Client: The target is an ASCH domain-containing protein from Phyllobacteriaceae: MLFRDQTLAAIASGEVTLAFRRRKRPTVKAGRRVRTASGVVLIGDIAIVDISALSESDASSAGFPTLEALREMLGPDDGTPVYRIELTGLEPDERVALRGEASLSDADWHALTLRFARWDKTAPGYFPSILRAIGAHPEVRAADLAAKAGVETPKFKQDVRKLKELGLTESLEIGYRLSPRGEAVLEKLREHRL

The starting binder is a nanobody: QVQLVESGGGLVQAGGSLRLSCAASESLSNIFIMGWFRQAPGPEREFVATIFLGTGSTYYRNSVKGRFTISRDNAKNTVYLQMNNMKPEDTAVYYCAAQSLRYFSGRRGYAYWGQGTQVTVSS

Folding the sequences together gives this model.
């Protein structure tokens, strides 16, 4: 289920509280969380509805200027159900929130060093070296970084994904860059001669 | 618990400019979203502008698009609303609102609100 970025802002403000979809099956379930680029949309109740019973208020709550505009978007009745989907809010995506956190507490730092030590058990310093490589070579293709590291490209991408899950890297159209948190971690590594 | 303090409201002539400030009690890195809302005399509070603090993406009510700009200063933990080419219909109490990145159980929309600042546009 896709949302435009403008719709996400309207969900957060409470101006949009409904979505309508003509589908053979619901693409989401009641109570589910739908991840998007700008946050997580909360799904409330879902019901099949009769288009003839929709109101101007329903159209407004779905972000349409008129009921006619909503019905035009839904298209002609081909026997496919129309779902009324309640949108109850917008929450942060935990991974994105972590990525923007540049301030490191002593506890965060300690947890990261233990995580690296655990991952690096057979190759000491490996994950810090990946972080340094990305910092030094932003926007360089993964294959080129992998070759410099002496690692197969699929393995390298998997390892960078581990750093991404900690909020330390961002994937770009070509290659990677450090997040603000990743830059802070790299600076701490330098200070501690790791 | 995020505390928000608005400032910069006042009286301005039609076509003039004002800049509102919203100082947060925490680092903006701990805040998911901040926005400006306004309430004219009457029943409803309306959305004006929002910023997603992780991405820097901004969104505006259609009636203010091109005239108002939301921005931030991370060093001062402050979000701004620059209001240009102001019109009498912009007259309202303006509220800053925010949503926390971390403590958000059971809430929908913006959880934290300032007291508001009066903006009056004379014709």
């Amino acid at each position: 289920m896709l949302f435009r970025d403008q719709t996400l802002a309207a969900i957060a403000s409470g101006e949009v509280t409904l979505a309508f979809r003509r589908r053979k099956r619901p693409t989401v379930k009641a109570g589910r969380r739908v991840r998007t680029a700008s946050g997580v949309v909360l799904i409330g109740d879902i019901a099949i509805v009769d288009i003839s019973a929709l109101s101007e208020s329903d159209a407004s709550s779905a972000g349409f200027p008129t009921l006619e505009a909503l019905r035009e978007m839904l298209g002609p009745d081909d026997g496919t159900p129309v779902y009324r989907i309640e949108l109850t809010g917008l929450e942060p995506d935990e991974r994105v929130a972590l990525r923007g956190e540049a301030s490191l507490s002593d506890a965060d730092w300690h947890a990261l060093t233990l995580r690296f030590a655990r991952w690096d058990k057979t190759a000491p310093g490996y994950f810090p070296s990946i972080l340094r490589a990305i910092g030094a070579h932003p926007e360089v293709r993964a294959a080129d970084l992998a070759a410099k590291a002496g690692v197969e490209t699929p393995k390298f991408k998997q390892d960078v994904r581990k750093l991404k899950e900690l909020g330390l890297t961002e994937s770009l159209e070509i290659g990677y860059r450090l997040s603000p948190r990743g830059e802070a971690v790299l600076e701490k590594l330098r200070e501690h001669r790791l | 618990q995020v505390q928000l303090v608005e400032s910069g409201g006042g009286l301005v002539q039609a076509g003039g400019s004002l800049r509102l400030s919203c100082a947060a009690s925490e680092s903006l890195s701990n805040i998911f979203i901040m926005g400006w809302f306004r309430q004219a005399p009457g029943p409803e509070r309306e959305f004006v502008a929002t910023i997603f603090l992780g991405t820097g993406s901004t969104y505006y009510r259609n009636s203010v698009k091109g005239r108002f700009t939301i921005s931030r200063d991370n060093a001062k933990n402050t979000v701004y609303l620059q209001m240009n080419n102001m019109k009498p219909e912009d007259t309202a109490v303006y509220y800053c609102a925010a949503q926390s990145l971390r403590y958000f159980s059971g809430r929908r929309g913006y959880a934290y609100w300032g007291q508001g600042t009066q903006v009056t546009v004379s014709s």

Where do they meet?

Consultant: The site spans the target's helix from Asp5 to Ser13, the region around Ser38, and a stretch from Thr88 to Glu101. The nanobody reaches it with all three CDR loops and some framework. Numbering is sequential along each chain, with no antibody scheme. All structures and binding effects here are computed, not measured.

Client: The first trial combines binder mutations F32M, Q99R and R108W. Phe32 in CDR1 rests on target Gly39, Leu90, Glu91 and Pro92. In CDR3, Gln99 has no steady contact, while Arg108 touches target Gly89 and hydrogen-bonds to Thr88's backbone. Does this variant hold on more tightly?

Consultant: Seemingly not; its predicted grip loosens greatly. No reliable pose emerges. Lost packing or a lost hydrogen bond could be responsible, but the mutations cannot be separated.

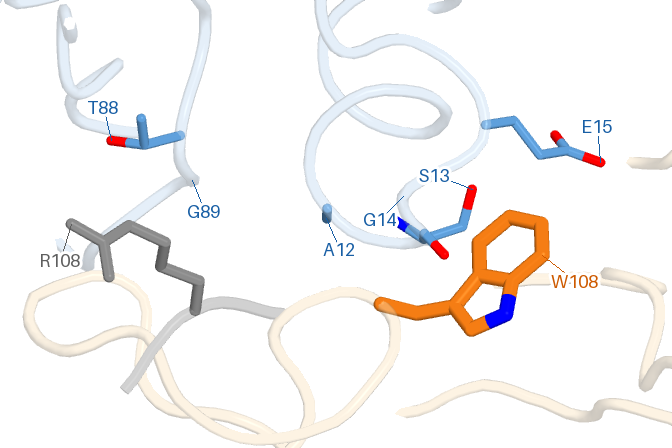
R108W overlaid on the earlier pose, with the old side chain gray, the new one orange, and target residues including Thr88 and Gly89 blue. In every panel, a dashed line is a polar contact in that particular model; the description keeps to bonds found in a majority of the models.

Client: Is F32T alone, at that same patch, tolerated without loss of affinity?

Consultant: No, predicted affinity falls sharply, and the binder's placement becomes uncertain. Small, polar threonine probably cannot cover the surface that the phenyl ring does.

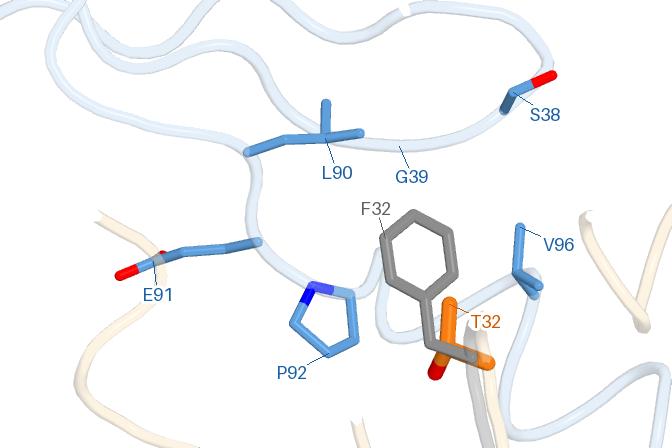
F32T beside target Gly39, Leu90, Glu91 and Pro92.

Client: Are F32K, F104M and R108Q together favourable or unfavourable? The additional position, Phe104 in CDR3, lies against target Glu91 and Pro92.

Consultant: Strongly unfavourable, as modelled, with no dependable pose. Aromatic rings pack well against proline, so removing two from target Pro92 is a plausible cause, though losing binder Arg108 may contribute.

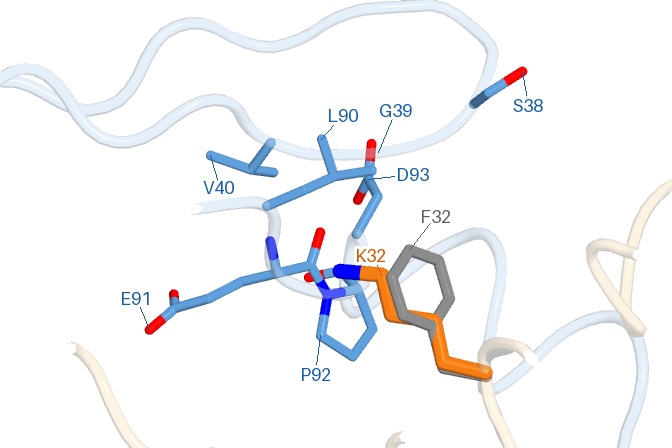
F32K overlaid on the earlier pose, near target Gly39, Glu91 and Pro92.

Client: Tyr110 in CDR3 covers target Ala12 and Ser13. Does Y110N tighten the hold?

Consultant: Seemingly not; the computed grip is far looser, and no clear pose remains. Asparagine likely lacks the broad face needed to lie against this helix.

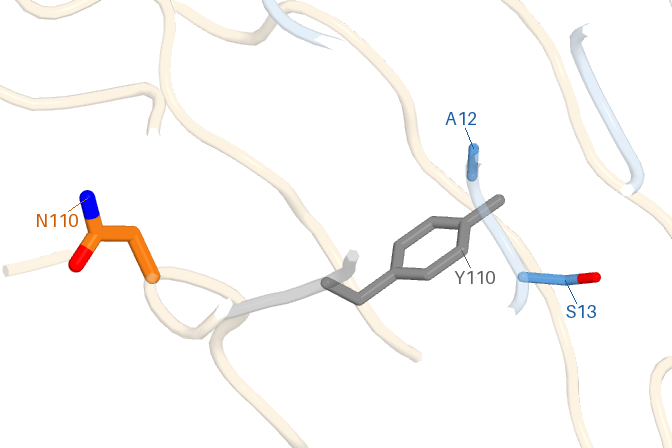
Y110N overlaid on the earlier pose, by target Ala12 and Ser13.

Client: Is Y110K tolerated at that same helix contact?

Consultant: No, much of the predicted affinity is lost, again without a trustworthy pose. Lysine has reach but is flexible and charged. Both replacements suggest that this spot prefers a ring.

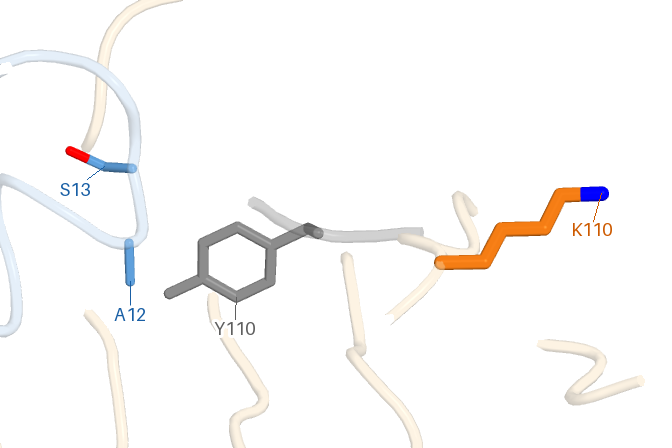
Y110K overlaid on the earlier pose, by target Ala12 and Ser13.

Client: How do F32M, F52V and F104L fare? They replace both rings on target Pro92, plus CDR2's Phe52, which touches target Ala9, Ser38 and Leu90.

Consultant: Very unfavourably, by prediction, and the binder cannot be placed with confidence. All three replacements are hydrophobic, so size or shape probably matters at one or more of these positions.

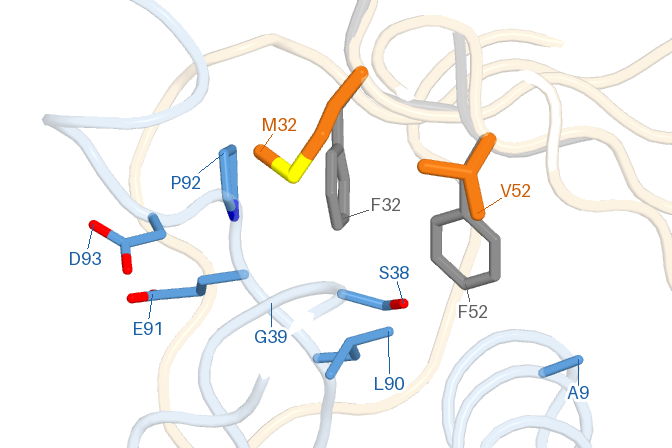
F32M and F52V overlaid on the earlier pose, near target Ala9, Ser38, Leu90 and Pro92.

Client: Does F32W, changing the ring on target Gly39 and Leu90 through Pro92, give a tighter hold?

Consultant: Seemingly yes; predicted binding improves. Trp32 keeps that packing and hydrogen-bonds to the backbone of target Ser38. Its indole offers a flat face plus an NH donor, which likely explains the gain. Binder Arg102 also trades its salt bridge with target Glu101 for a bond to Ala97's backbone. This becomes the best design so far.

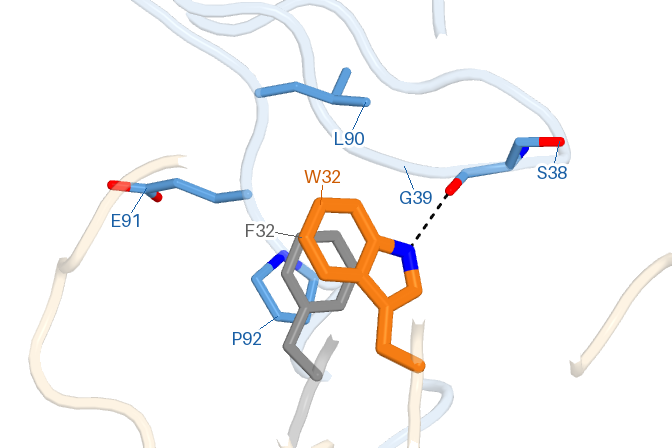
F32W among target Ser38, Gly39, Leu90, Glu91 and Pro92.

Client: In that design, Gly109 in CDR3 shares a backbone hydrogen bond with target Leu90. Is G109I tolerated?

Consultant: Yes, with predicted affinity about unchanged. Ile109 meets target Ala12 and Leu90, but hydrogen bonds to target Leu90, Thr88 and Ala97 disappear. Gains and losses may cancel, and the mutation is not kept.

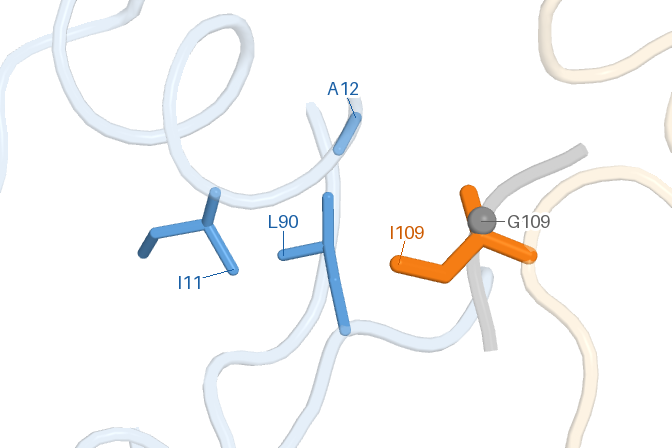
G109I beside target Ile11, Ala12 and Leu90.

Client: Are L101A, R102P and G109W favourable in CDR3? Leu101 touches target Ala97, Arg102 bonds to the backbone of target Ala97 and Gly100, and Gly109 to that of target Leu90.

Consultant: They are predicted to be highly unfavourable, leaving no settled pose. Alanine offers less packing, proline restricts the loop and tryptophan may crowd it; any could contribute.

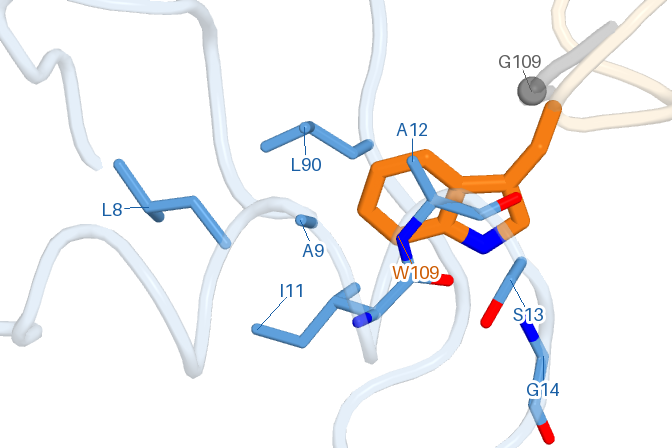
G109W overlaid on the earlier pose, near target Ile11, Ala12 and Leu90.

Client: Do T50I, Y59H and Y103N strengthen the grip? In CDR2, Thr50 touches target Ala9 and Tyr59 touches target Gln6 and Ala9. CDR3's Tyr103 has no stable partner.

Consultant: Seemingly yes; modelled binding improves. The pose shifts, Ile50 meets target Ala12 and Ser13, and His59 keeps target Ala9 while hydrogen-bonding to Glu15. Binder Asn103 stays unengaged, and Trp32 loses its hydrogen bond. A better fit along the helix may explain the gain, though no mutation is isolated. All three carry forward.

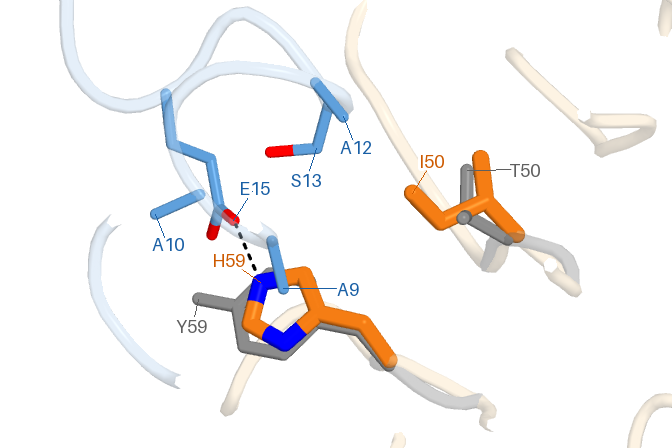
Y59H and T50I near target Ala9, Ala12, Ser13 and Glu15, with the old binder overlaid on the new pose.

Client: Binder Gly109 now lacks a steady contact. Is G109I tolerated in this setting?

Consultant: Yes, expected affinity stays similar. The pose moves and Ile109 reaches target Ile11, Ala12 and Leu90, yet the added contact brings no clear benefit. Glycine stays.

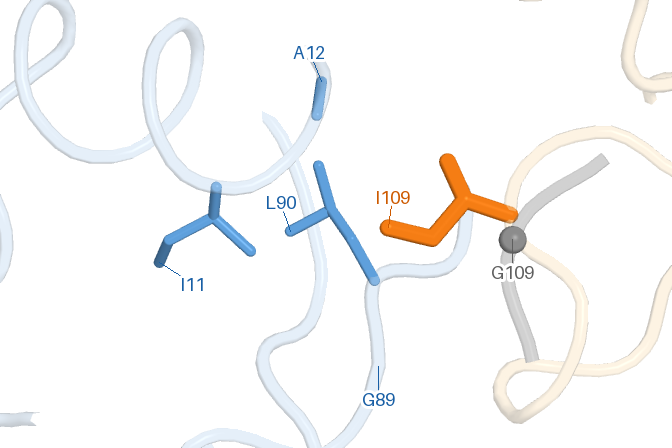
G109I with target Ile11, Ala12, Gly89 and Leu90.

Client: Are I50V, F104Y and R108P favourable or unfavourable? Ile50 sits on target Ala12 and Ser13, Phe104 on target Glu91 and Pro92, and Arg108 on target Thr88.

Consultant: Unfavourable, by prediction, against the best design so far. In a shifted pose, Val50 meets target Ala9, Tyr104 adds a hydrogen bond to target Glu91, and Pro108 touches target Leu42. Several contacts with target Ala12 vanish, perhaps outweighing the gains.

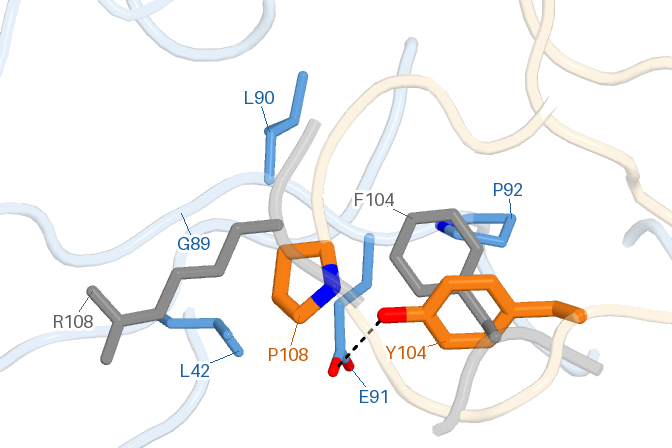
F104Y and R108P near target Leu42, Glu91 and Pro92, with the old binder overlaid on the new pose.

Client: I50M, G54N and G109I replace that same isoleucine and two glycines without steady contacts. Does this variant hold on more tightly?

Consultant: Seemingly yes; computed binding improves. The pose shifts, with Met50 on target Ala9 and Ile109 on target Ile11, Ala12 and Leu90. Asn54 in CDR2 and binder Trp32 both hydrogen-bond to target Ser38's backbone, while binder His59 releases target Glu15. Since G109I alone looks neutral, the gain probably needs at least one of the other two mutations. All three join the best design so far.

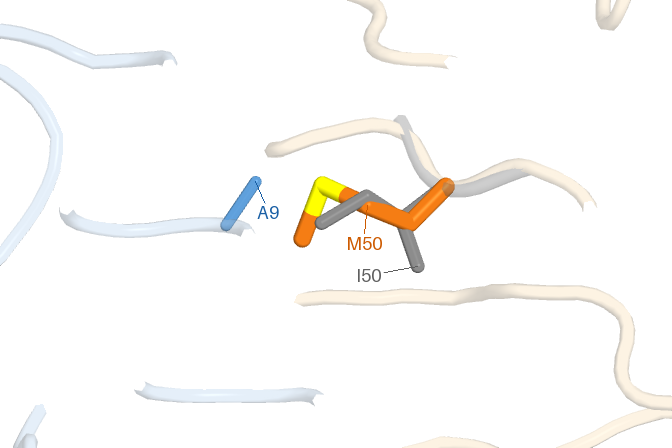
I50M beside target Ala9, with the old binder overlaid on the new pose.

Client: Are W32V, R102N and Y110L tolerated? Trp32 spans target Ser38 and Leu90 through Pro92, Arg102 lies against target Gly100 and Glu101, and Tyr110 against target Ala12.

Consultant: No, predicted affinity drops steeply, and no convincing pose is found. That fits the earlier losses of rings at binder positions 32 and 110, although R102N's share is unknown.

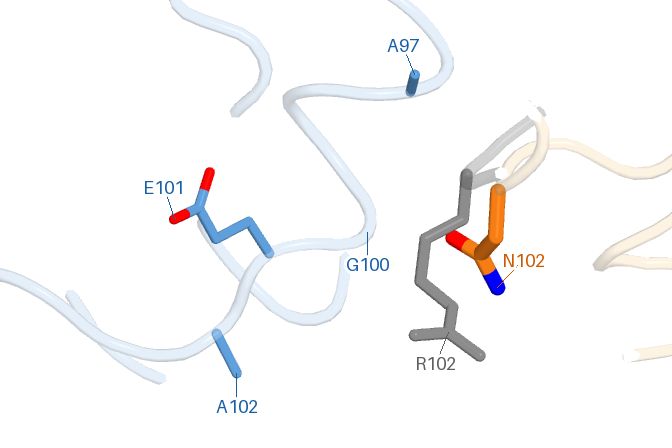
R102N near target Ala97, Gly100, Glu101 and Ala102.

Client: Leu53 in CDR2 makes no lasting target contact. Is L53I favourable or unfavourable?

Consultant: Neither; it looks neutral in the prediction and is not kept. Ile53 is equally unengaged. Binder Asn54 loses its bond to target Ser38, suggesting that this bond is dispensable.

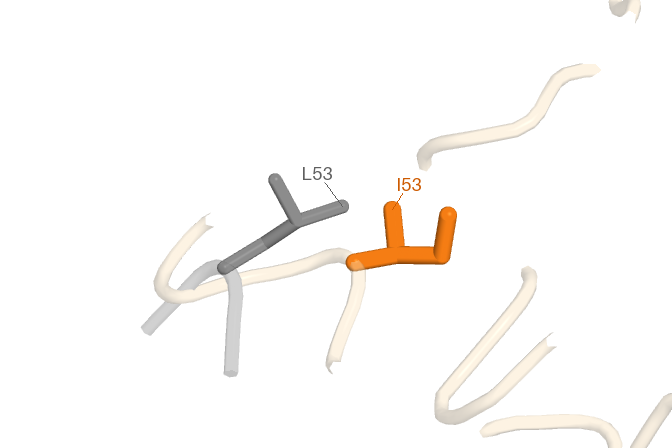
L53I, with no target residue close enough to draw.

Client: Do N30D, R102I and Y110I tighten the hold? Asn30 in CDR1 has no regular partner, Arg102 touches target Gly100 and Glu101, and Tyr110 touches target Ala12.

Consultant: Seemingly not; the modelled grip weakens greatly, and the pose is unresolved. Losing the tyrosine is a likely cause, and removing a positive charge near target Glu101 may add to it.

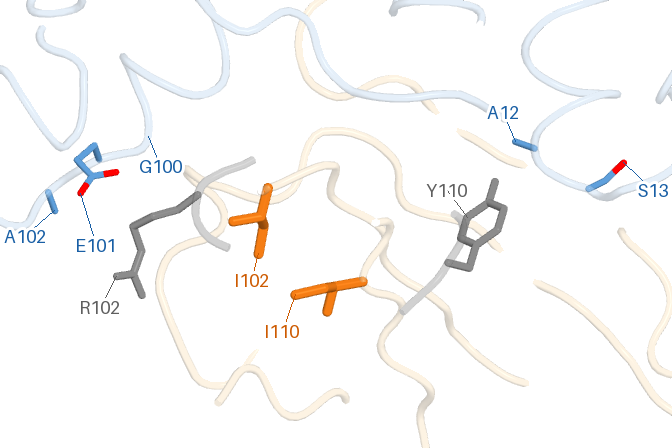
R102I and Y110I overlaid on the earlier pose, near target Ala12, Ser13, Gly100 and Glu101.

Client: Are T55S, L101I and F104Y tolerated? Thr55 in CDR2 touches target Ala37 and hydrogen-bonds to Ser38, Leu101 covers target Val96 and Ala97, and Phe104 covers target Glu91 and Pro92.

Consultant: No, the predicted loss is large. Ser55 no longer reaches target Ala37, but the other contacts persist, so they do not explain a drop this size. F104Y appears in two losing combinations, which makes it suspect without isolating it.

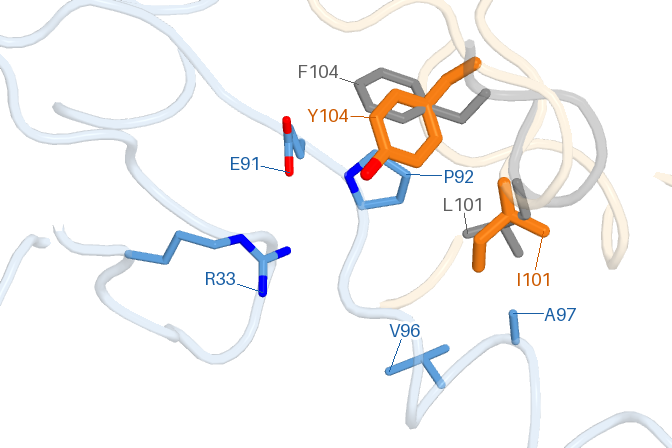
F104Y and L101I near target Glu91, Pro92, Val96 and Ala97, with the old binder overlaid on the new pose.

Client: Which design is best overall?

Consultant: The one carrying F32W, T50M, G54N, Y59H, Y103N and G109I: QVQLVESGGGLVQAGGSLRLSCAASESLSNIWIMGWFRQAPGPEREFVAMIFLNTGSTHYRNSVKGRFTISRDNAKNTVYLQMNNMKPEDTAVYYCAAQSLRNFSGRRIYAYWGQGTQVTVSS

It is predicted to bind far better than the start, with a confidently modelled interface.

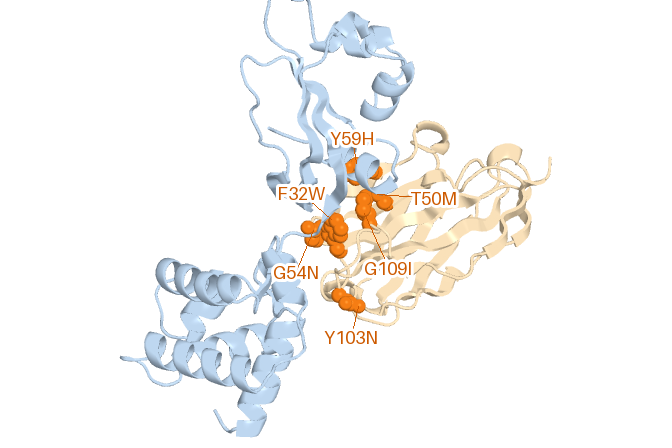
The whole final complex, with the target pale blue, the binder pale orange and side chains that differ from the start as orange spheres.

Client: What does this target want from a binder?

Consultant: The predictions favour aromatic faces over small target side chains and backbone. The clearest cases are binder Trp32, against target Leu90 through Pro92 and bonded to Ser38, and binder Tyr110, on target Ala12. Binder Phe52, Leu101, Arg102 and Phe104 also look worth keeping, though that evidence comes from combined mutations.

Along the target's first helix, the predictions favour hydrophobic Met50 and Ile109 with His59 on the binder, and near target Ser38, polar Asn54 and Thr55. These are supported as a set. Avoid non-aromatic replacements at binder positions 32 and 110, and do not assume that conservative swaps are harmless or that an extra contact improves predicted binding.